An arginine on a loop between two helices marks one edge of this site on a VapC family toxin, from a type II toxin-antitoxin system of Methanomicrobium sp. Beside it, the helices present a largely hydrophobic surface to a 70-residue minibinder. All structures and binding changes here are a computational model's predictions, not experimental observations.

Target sequence: MIIFDTNFLIDLTSRNKKVHERALKKYIELSTSGEILSTTFVSILELYKGAYRLTNTKAAIDLIYWITDLFVVIDFSDKYYDAYGQLSAQLKKIGLPVGKFDELIIAMAIINEAKIVTNDEGFQKVHRLNTYRNLELMTY

Starting binder: DKYLEILKENVDEIVEEYGVDKDYFKDRVKFMKKMLKKVSDNPEEAEKLIKFFYNYLVLFAIFLKEEEEQ

Computed backbone of the complex, before any changes:
């Protein structure tokens, strides 16, 4: 299973040709791998938040609908509670600031034993921690 | 290829509907065709990409029209 982070989804829809095509190329590469291509409900919420800040909200929402069709969207459940609590406490203890939405994505990836597609330095710093060293990351 | 023809027809439809210059899409469409060829043996994936590309290009056309009004 592969989880694509929020910034990947933003880049996939970017008006910047170079940014859009880098994300699209990675999506296509992984779409032929046999892995389940996934994102989280967290990332979908962040895309909806962004869409309602745009002048043409309807066109942005329509595009998000078709983005969610490209992925399996992983819903939240109680199986993530403990992993989220442990991760969040550990990050606070060592002073490694990661956004609360990013903590949720990482906790969901740990429980699903998923690889994460991300360019975020914060995710890479979490991966370097002994407890989370088995978290696989891919850049794009 | 079936999906390359669908993409071409969708671009022509968007160009006509929004009154934008087809050349604005040229390089993006060229790259989209390359990506569609890589998944053309998976009809389900190719159909999902075609729908995504259509809506991506519509949003881009709306953006171009908004710039003309400024």
């Amino acid at each position: 299973m592969i989880i694509f982070d929020t910034n990947f989804l933003i880049d996939l829809t970017s008006r910047n040709k170079k940014v859009h095509e880098r994300a699209l190329k990675k999506y296509i590469e992984l779409s032929t791998s046999g892995e389940i291509l996934s994102t989280t409900f967290v990332s979908i919420l962040e895309l909806y938040k962004g869409a309602y800040r745009l002048t043409n909200t309807k066109a942005a929402i329509d595009l998000i609908y078709w983005i969610t069709d490209l992925f399996v969207v992983i819903d939240f459940s109680d199986k993530y509670y403990d992993a989220y609590g442990q991760l969040s406490a550990q990050l606070k203890k060592i002073g490694l600031p990661v956004g609360k939405f990013d903590e949720l994505i990482i906790a969901m990836a740990i429980i699903n034993e998923a690889k994460i597609v991300t360019n975020d330095e914060g995710f890479q710093k979490v991966h370097r921690l002994n407890t989370y060293r088995n978290l696989e990351l891919m850049t794009y | 290829d079936k999906y390359l023809e669908i993409l071409k027809e969708n671009v022509d439809e968007i160009v006509e509907e929004y009154g934008v210059d087809k050349d604005y899409f040229k390089d993006r469409v060229k790259f989209m065709k390359k990506m569609l060829k890589k998944v053309s043996d998976n009809p389900e994936e190719a159909e999902k990409l075609i729908k995504f590309f259509y809506n991506y290009l519509v949003l881009f056309a709306i953006f171009l029209k908004e710039e003309e009004e400024q």

The binder's second helix runs past target Lys17, Glu21, Leu24 and Ile28. Its third stretches from target Tyr27, past Leu63 and Trp66, to the loop arginine, Arg15. Each variant is built on the baseline, the best design so far, and compared with it.

P43L replaces a proline in the binder's third helix that has no steady contact with the target. Against the starting design, the prediction comes out better. Leu43 makes no steady contact either, but farther along the helix, binder Glu67 gains a salt bridge to target Arg15. Leucine may suit the helix and subtly shift its placement, though the contacts do not establish a cause. P43L enters the baseline.

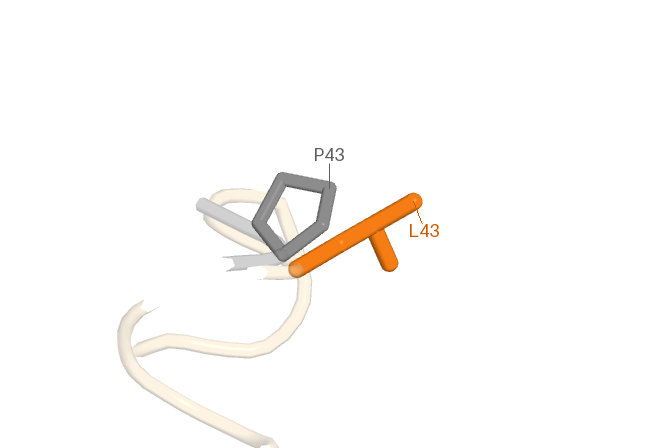
P43L, with the old side chain in gray and the new one in orange; target residues, blue in these close-ups, are too distant to be drawn here. Throughout, dashed lines are the polar contacts of just the one model drawn; the text goes by what most predictions agree on, which may be fewer bonds.

I50K replaces another third-helix residue with no lasting target contact. The binder with I50K is a far weaker predicted hit than the baseline. Lys50 also stays clear of the target, and binder Phe52 adds a contact with target Thr13, neither of which explains the drop. Ile50 may support the binder's own core, where a charge would be costly.

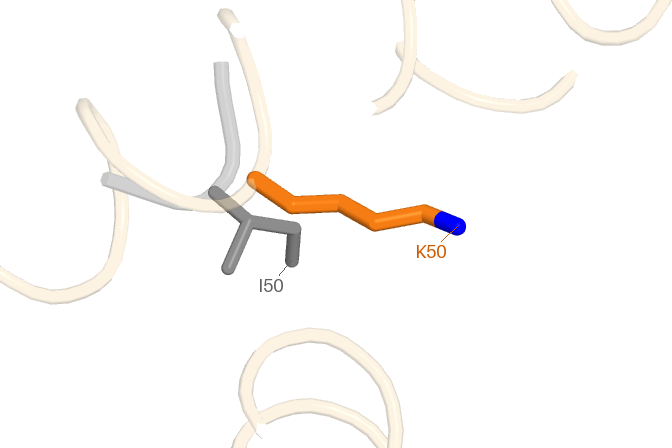
I50K, with no target residue near enough to be drawn.

F31I changes a second-helix phenylalanine that rests against target Glu21 and Leu24. Predicted binding after F31I is much weaker. The model cannot place the variant on the target with confidence. Isoleucine is hydrophobic too, but shorter and branched near the backbone, so it probably cannot cover the same surface as the flat ring.

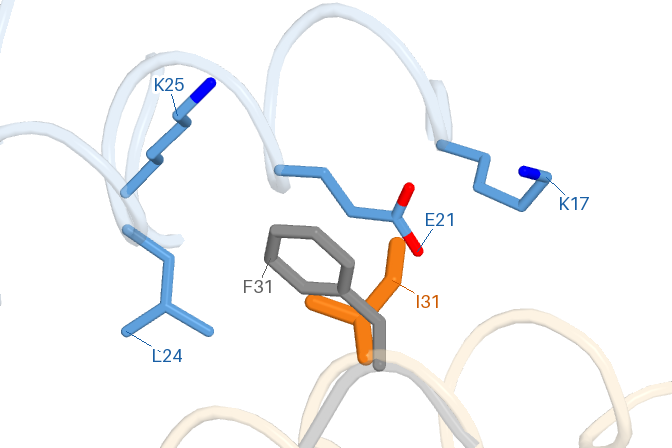
F31I laid onto the baseline's pose, with target Lys17, Glu21, Leu24 and Lys25.

K51Y/F63D changes two third-helix residues: Lys51 lies against target Trp66, and Phe63 against target Arg15. Versus the baseline, this variant is probably the weaker binder. Tyr51 keeps the Trp66 contact and adds a hydrogen bond, while Asp63 forms a salt bridge with Arg15. However, binder Lys48, Asn55 and Phe60 lose their respective contacts with target Asp69, Leu63 and Arg15. These losses may outweigh the new polar bonds and small packing gains elsewhere, but neither replacement can be singled out.

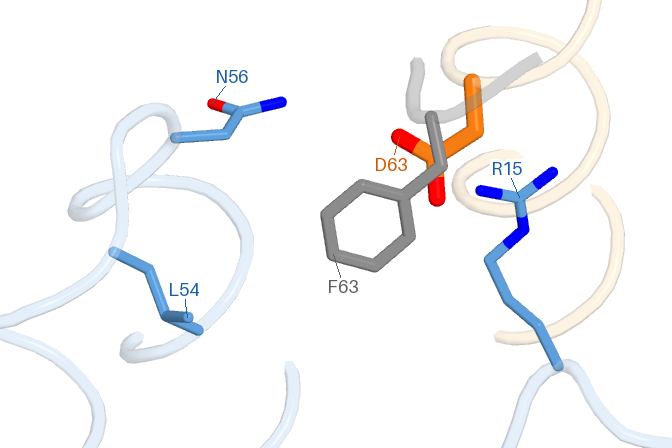
F63D, with target Arg15, Leu54 and Asn56.

R28Y/F60Y alters both sides of the binder's hold on the target loop. Arg28, in the second helix, hydrogen-bonds to the backbone of target Arg15 and lies along Lys17, while Phe60, in the third, touches Arg15. The computed result is far worse than the baseline. Tyr28 instead contacts and hydrogen-bonds to target His20, and Tyr60 only grazes Arg15. Contacts with target Leu24, Tyr27 and Asp69 also thin out, suggesting that a looser hold on the loop disturbs the wider interface.

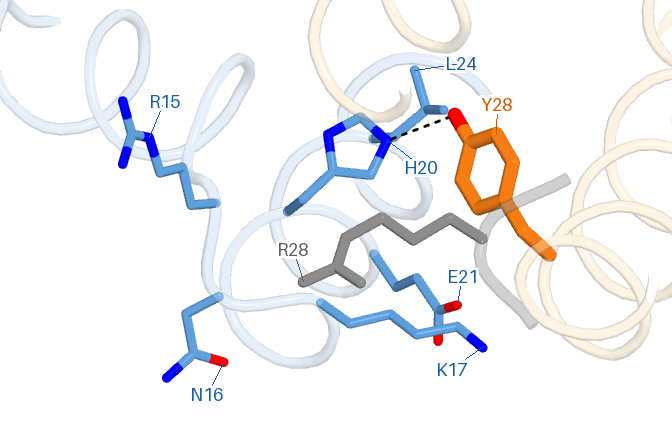
R28Y, with target Arg15, Lys17, His20 and Glu21.

R28F/N55S replaces the same binder arginine along with Asn55, which sits against target Leu63 and Trp66. This binder is modelled as a much weaker hit than the baseline. No reliable bound arrangement emerges. Phenylalanine cannot donate a hydrogen bond to the loop backbone, and serine has less reach than asparagine; either or both could be responsible.

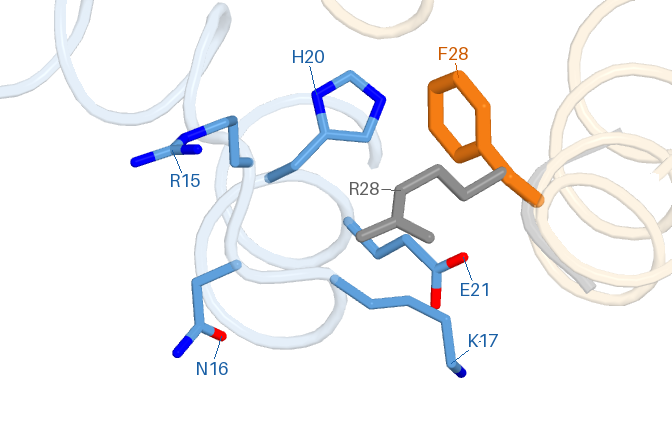
R28F laid onto the baseline's pose, with target Arg15, Asn16, Lys17 and His20.

N55Q/F63I again changes the binder residues facing target Leu63 and Trp66 (Asn55) and target Arg15 (Phe63). Expected binding afterward is about the same. The longer Gln55 preserves both contacts and reaches target Asp62, while Ile63 still touches Arg15. Both positions seem to have some latitude, unless opposing effects cancel. The baseline still carries only P43L.

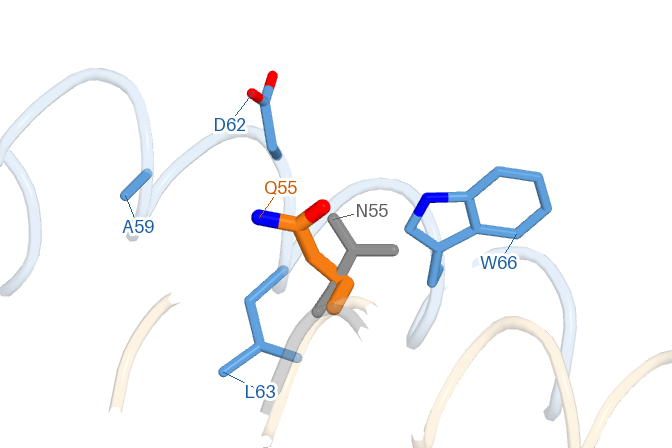
N55Q, with target Ala59, Asp62, Leu63 and Trp66.

E67M replaces the glutamate near the binder's C-terminus that forms a salt bridge with target Arg15. Versus the baseline, the variant is predicted to be by far the weaker binder. Its position on the target becomes uncertain. Methionine has similar length but no charge, which suggests that the carboxylate helps secure this end of the helix.

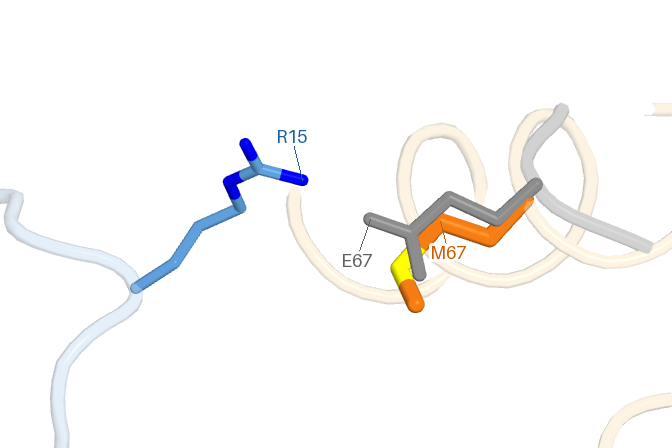
E67M laid onto the baseline's pose, with target Arg15.

F31K puts a positive charge in place of the binder ring that covers target Glu21 and Leu24. The prediction is far worse than for the baseline. The model settles on no convincing complex. Lysine could in principle pair with Glu21, but it covers leucine poorly, and target Lys17 and Lys25 are nearby. As with isoleucine, losing the broad ring is the likely problem.

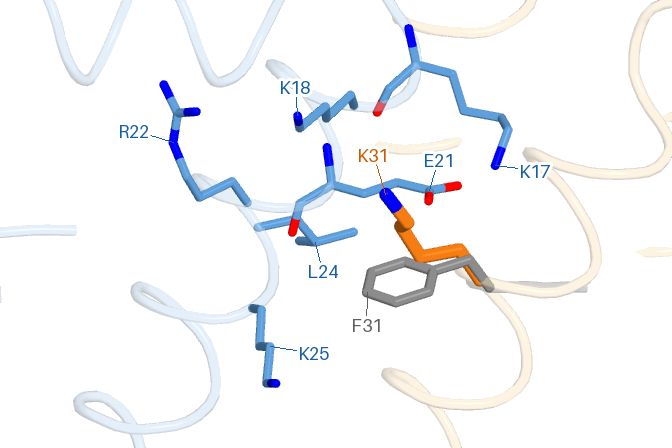
F31K laid onto the baseline's pose, with target Lys17, Glu21, Leu24 and Lys25.

R28L changes only the binder arginine that bonds to the backbone of target Arg15 and leans on Lys17. The binder with R28L is a much weaker computed hit. It has no dependable placement on the target. This variant isolates position 28, and suggests that hydrophobic bulk cannot stand in for a long hydrogen-bond donor.

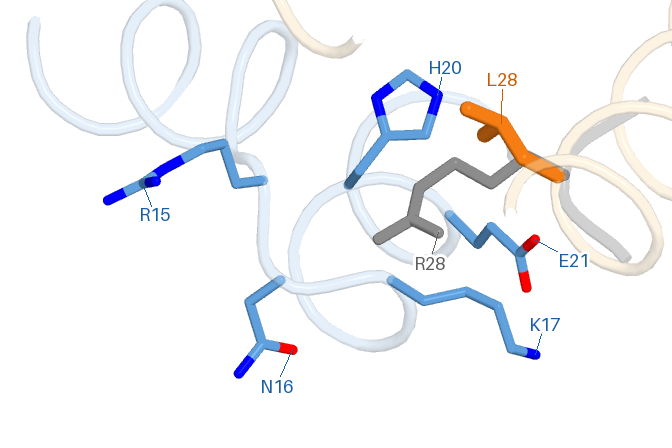
R28L laid onto the baseline's pose, with target Arg15, Asn16, Lys17 and Glu21.

M35F replaces a second-helix methionine nestled against target Leu24 and Ile28. Modelled binding after M35F is far weaker. The complex is too uncertain for new contacts to be assigned. Methionine can bend to fit between aliphatic side chains, whereas a rigid ring may crowd them.

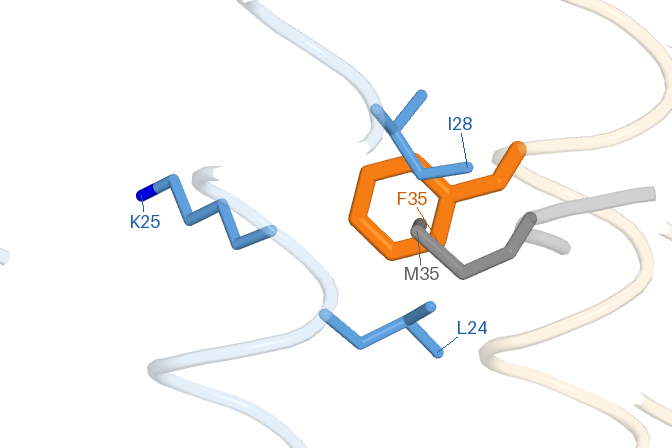
M35F, with target Leu24, Lys25 and Ile28.

K34E/F63Q reverses the charge of binder Lys34, a second-helix residue without a steady target contact, and replaces Phe63, which lies against target Arg15. Versus the baseline, this variant is probably the stronger binder. Glu34 also makes no steady contact, and Gln63 stays against Arg15. Binder Phe52 gains target Thr13, and binder Leu59 gains target Ala60. Glutamine may suit the exposed arginine, and Glu34 may complement the lysine-rich target helix from a distance, but their contributions cannot be separated. Both join P43L in the baseline.

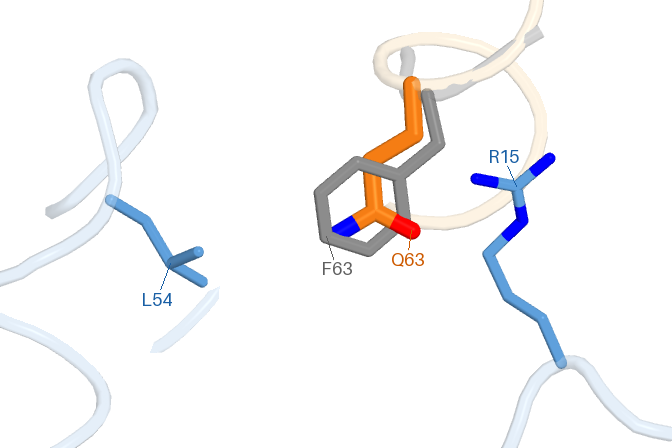
F63Q, with target Arg15 and Leu54.

R28H places histidine where binder Arg28 meets target Lys17 and the Arg15 backbone. Against the updated baseline, the predicted result is far worse. His28 only brushes these residues, and the backbone hydrogen bond is gone. Binder Asp27 gains a salt bridge to target Lys17, while binder Phe52 loses target Thr13. Histidine can donate hydrogen bonds but is probably too short here, and no replacement tried at this position is seen to preserve the arginine's bond.

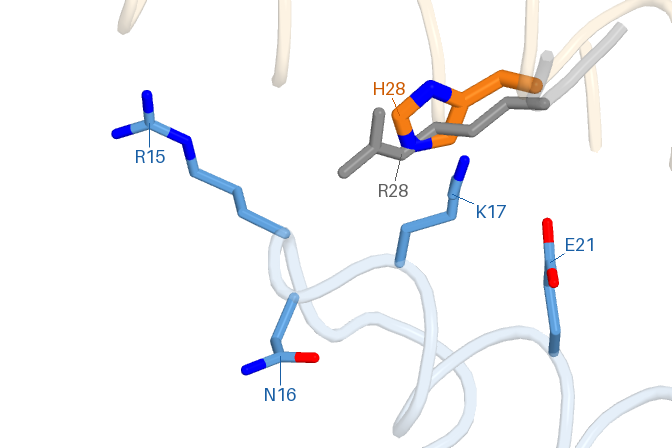
R28H, with target Arg15, Asn16, Lys17 and Glu21.

F31I returns, now alongside K34E/F63Q, again replacing the binder ring against target Glu21 and Leu24. The binder with F31I is expected to be a far weaker hit than the baseline. Once more the model finds no trustworthy placement, so the apparent need for the ring persists in this background.

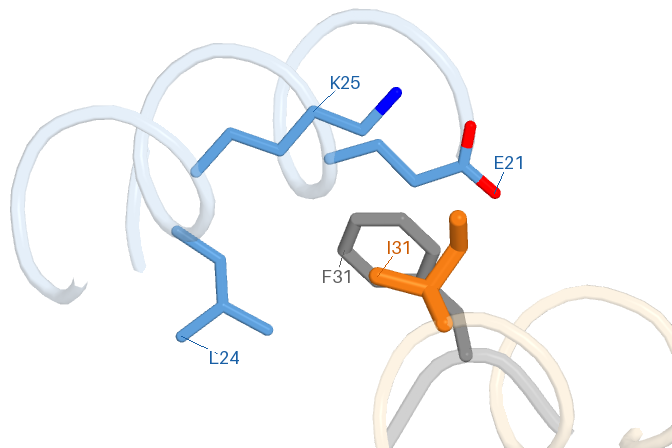
F31I, with target Glu21, Leu24 and Lys25.

F60K replaces the third-helix phenylalanine that touches target Arg15. Computed binding after F60K is much weaker. The bound arrangement is left unresolved. An aromatic face can lie favorably against arginine, whereas lysine would bring like charges together. Tyr60 also made little contact in the earlier paired variant, so aromatic character alone may not suffice.

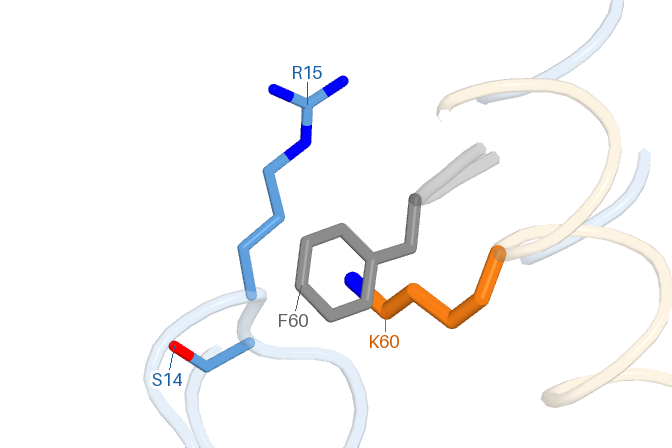
F60K, with target Ser14 and Arg15.

F31I/Y56L replaces binder Phe31, against target Glu21 and Leu24, and binder Tyr56, which contacts target Thr13, Ser14 and His20 and hydrogen-bonds to the Ser14 backbone. Versus the baseline, this is probably a much weaker binder. The model gives it no credible position. Leucine cannot make the tyrosine's hydrogen bond, but F31I alone already causes a large predicted loss, so the cost of Y56L remains unknown.

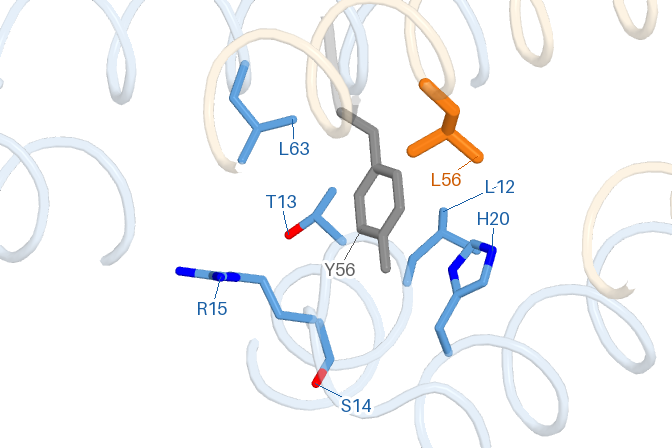
Y56L, with target Thr13, Ser14, Arg15 and His20.

F52L shrinks a third-helix residue seated among target Leu12, Thr13, Leu63, Ile67 and Leu70. The modelled outcome is far worse than the baseline. No well-defined complex is predicted. The ring bridges two target helices, and leucine probably leaves part of the hydrophobic pocket between them unfilled.

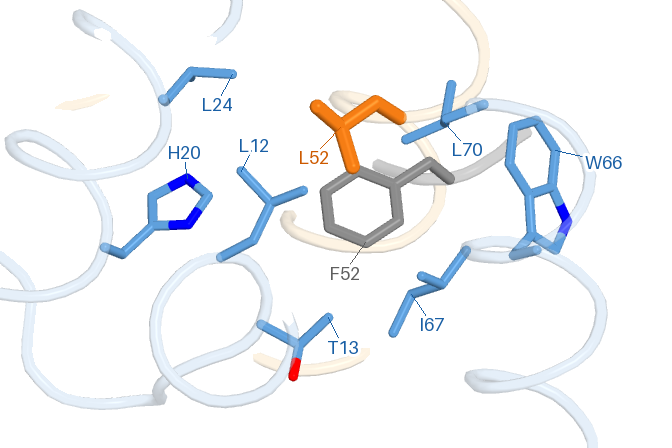
F52L, with target Leu12, Thr13, Trp66, Ile67 and Leu70.

E45L replaces a glutamate early in the binder's third helix that touches and hydrogen-bonds to target Tyr27. The binder with E45L is a stronger predicted hit than the baseline. Leu45 gives up the hydrogen bond but stays against Tyr27. Binder Asp27 gains a salt bridge to target Lys17, and binder Met32 reaches target Leu24 as Phe53 leaves it. Binder Phe52 trades target Thr13 for His20. Nonpolar cover for the tyrosine ring is plausibly worth more than an exposed hydrogen bond, and E45L is kept.

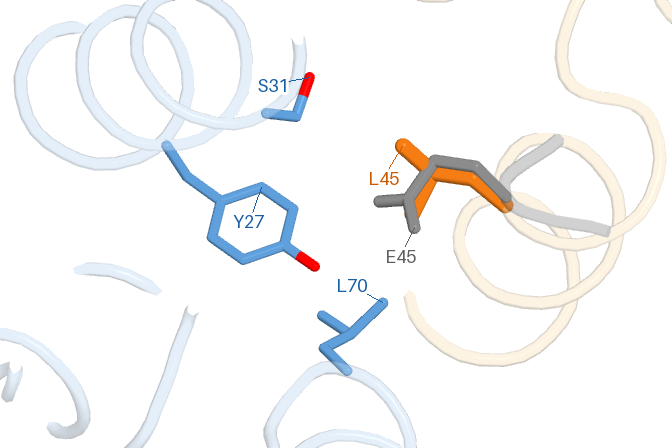
E45L, with target Tyr27, Ser31 and Leu70.

The best design overall is K34E/P43L/E45L/F63Q. It is predicted to bind far better than the starting design, with a confidently modelled interface in which binder Gln63 also hydrogen-bonds to target Arg15.

Final binder: DKYLEILKENVDEIVEEYGVDKDYFKDRVKFMKEMLKKVSDNLELAEKLIKFFYNYLVLFAIQLKEEEEQ

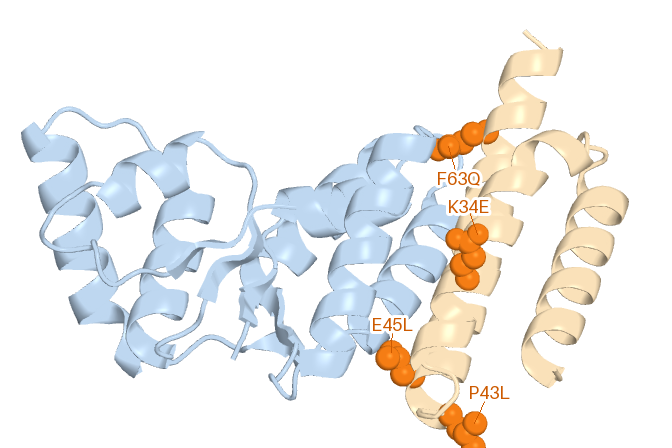
The whole final complex, with the target in pale blue, the binder in pale orange and the side chains that differ from the start as orange spheres.

The predictions favor a binder that fits the hydrophobic surface closely. That means phenylalanine at binder position 52 for the pocket around target Leu12, Leu63, Ile67 and Leu70, and another at 31 across target Glu21 and Leu24. Flexible methionine suits position 35 against target Leu24 and Ile28, and leucine suits 45 against target Tyr27.

At the target's Arg15 loop, they favor binder Arg28 for its reach to the backbone, Phe60 against the arginine and Glu67 to pair with its charge. Binder Tyr56 also bonds to the loop backbone, though it is never tested alone. Positions 55 and 63 appear more adaptable, with glutamine at 63 favored in combination with Glu34.

The predictions argue against smaller side chains at binder positions 31 and 52, a rigid ring at 35, shorter or aromatic substitutes at 28, and loss of the acid at 67. Lysine is disfavored at 31, at 60 and even at 50, away from the interface. A new hydrogen bond or salt bridge does not guarantee stronger predicted binding, particularly when existing contacts are lost along with it.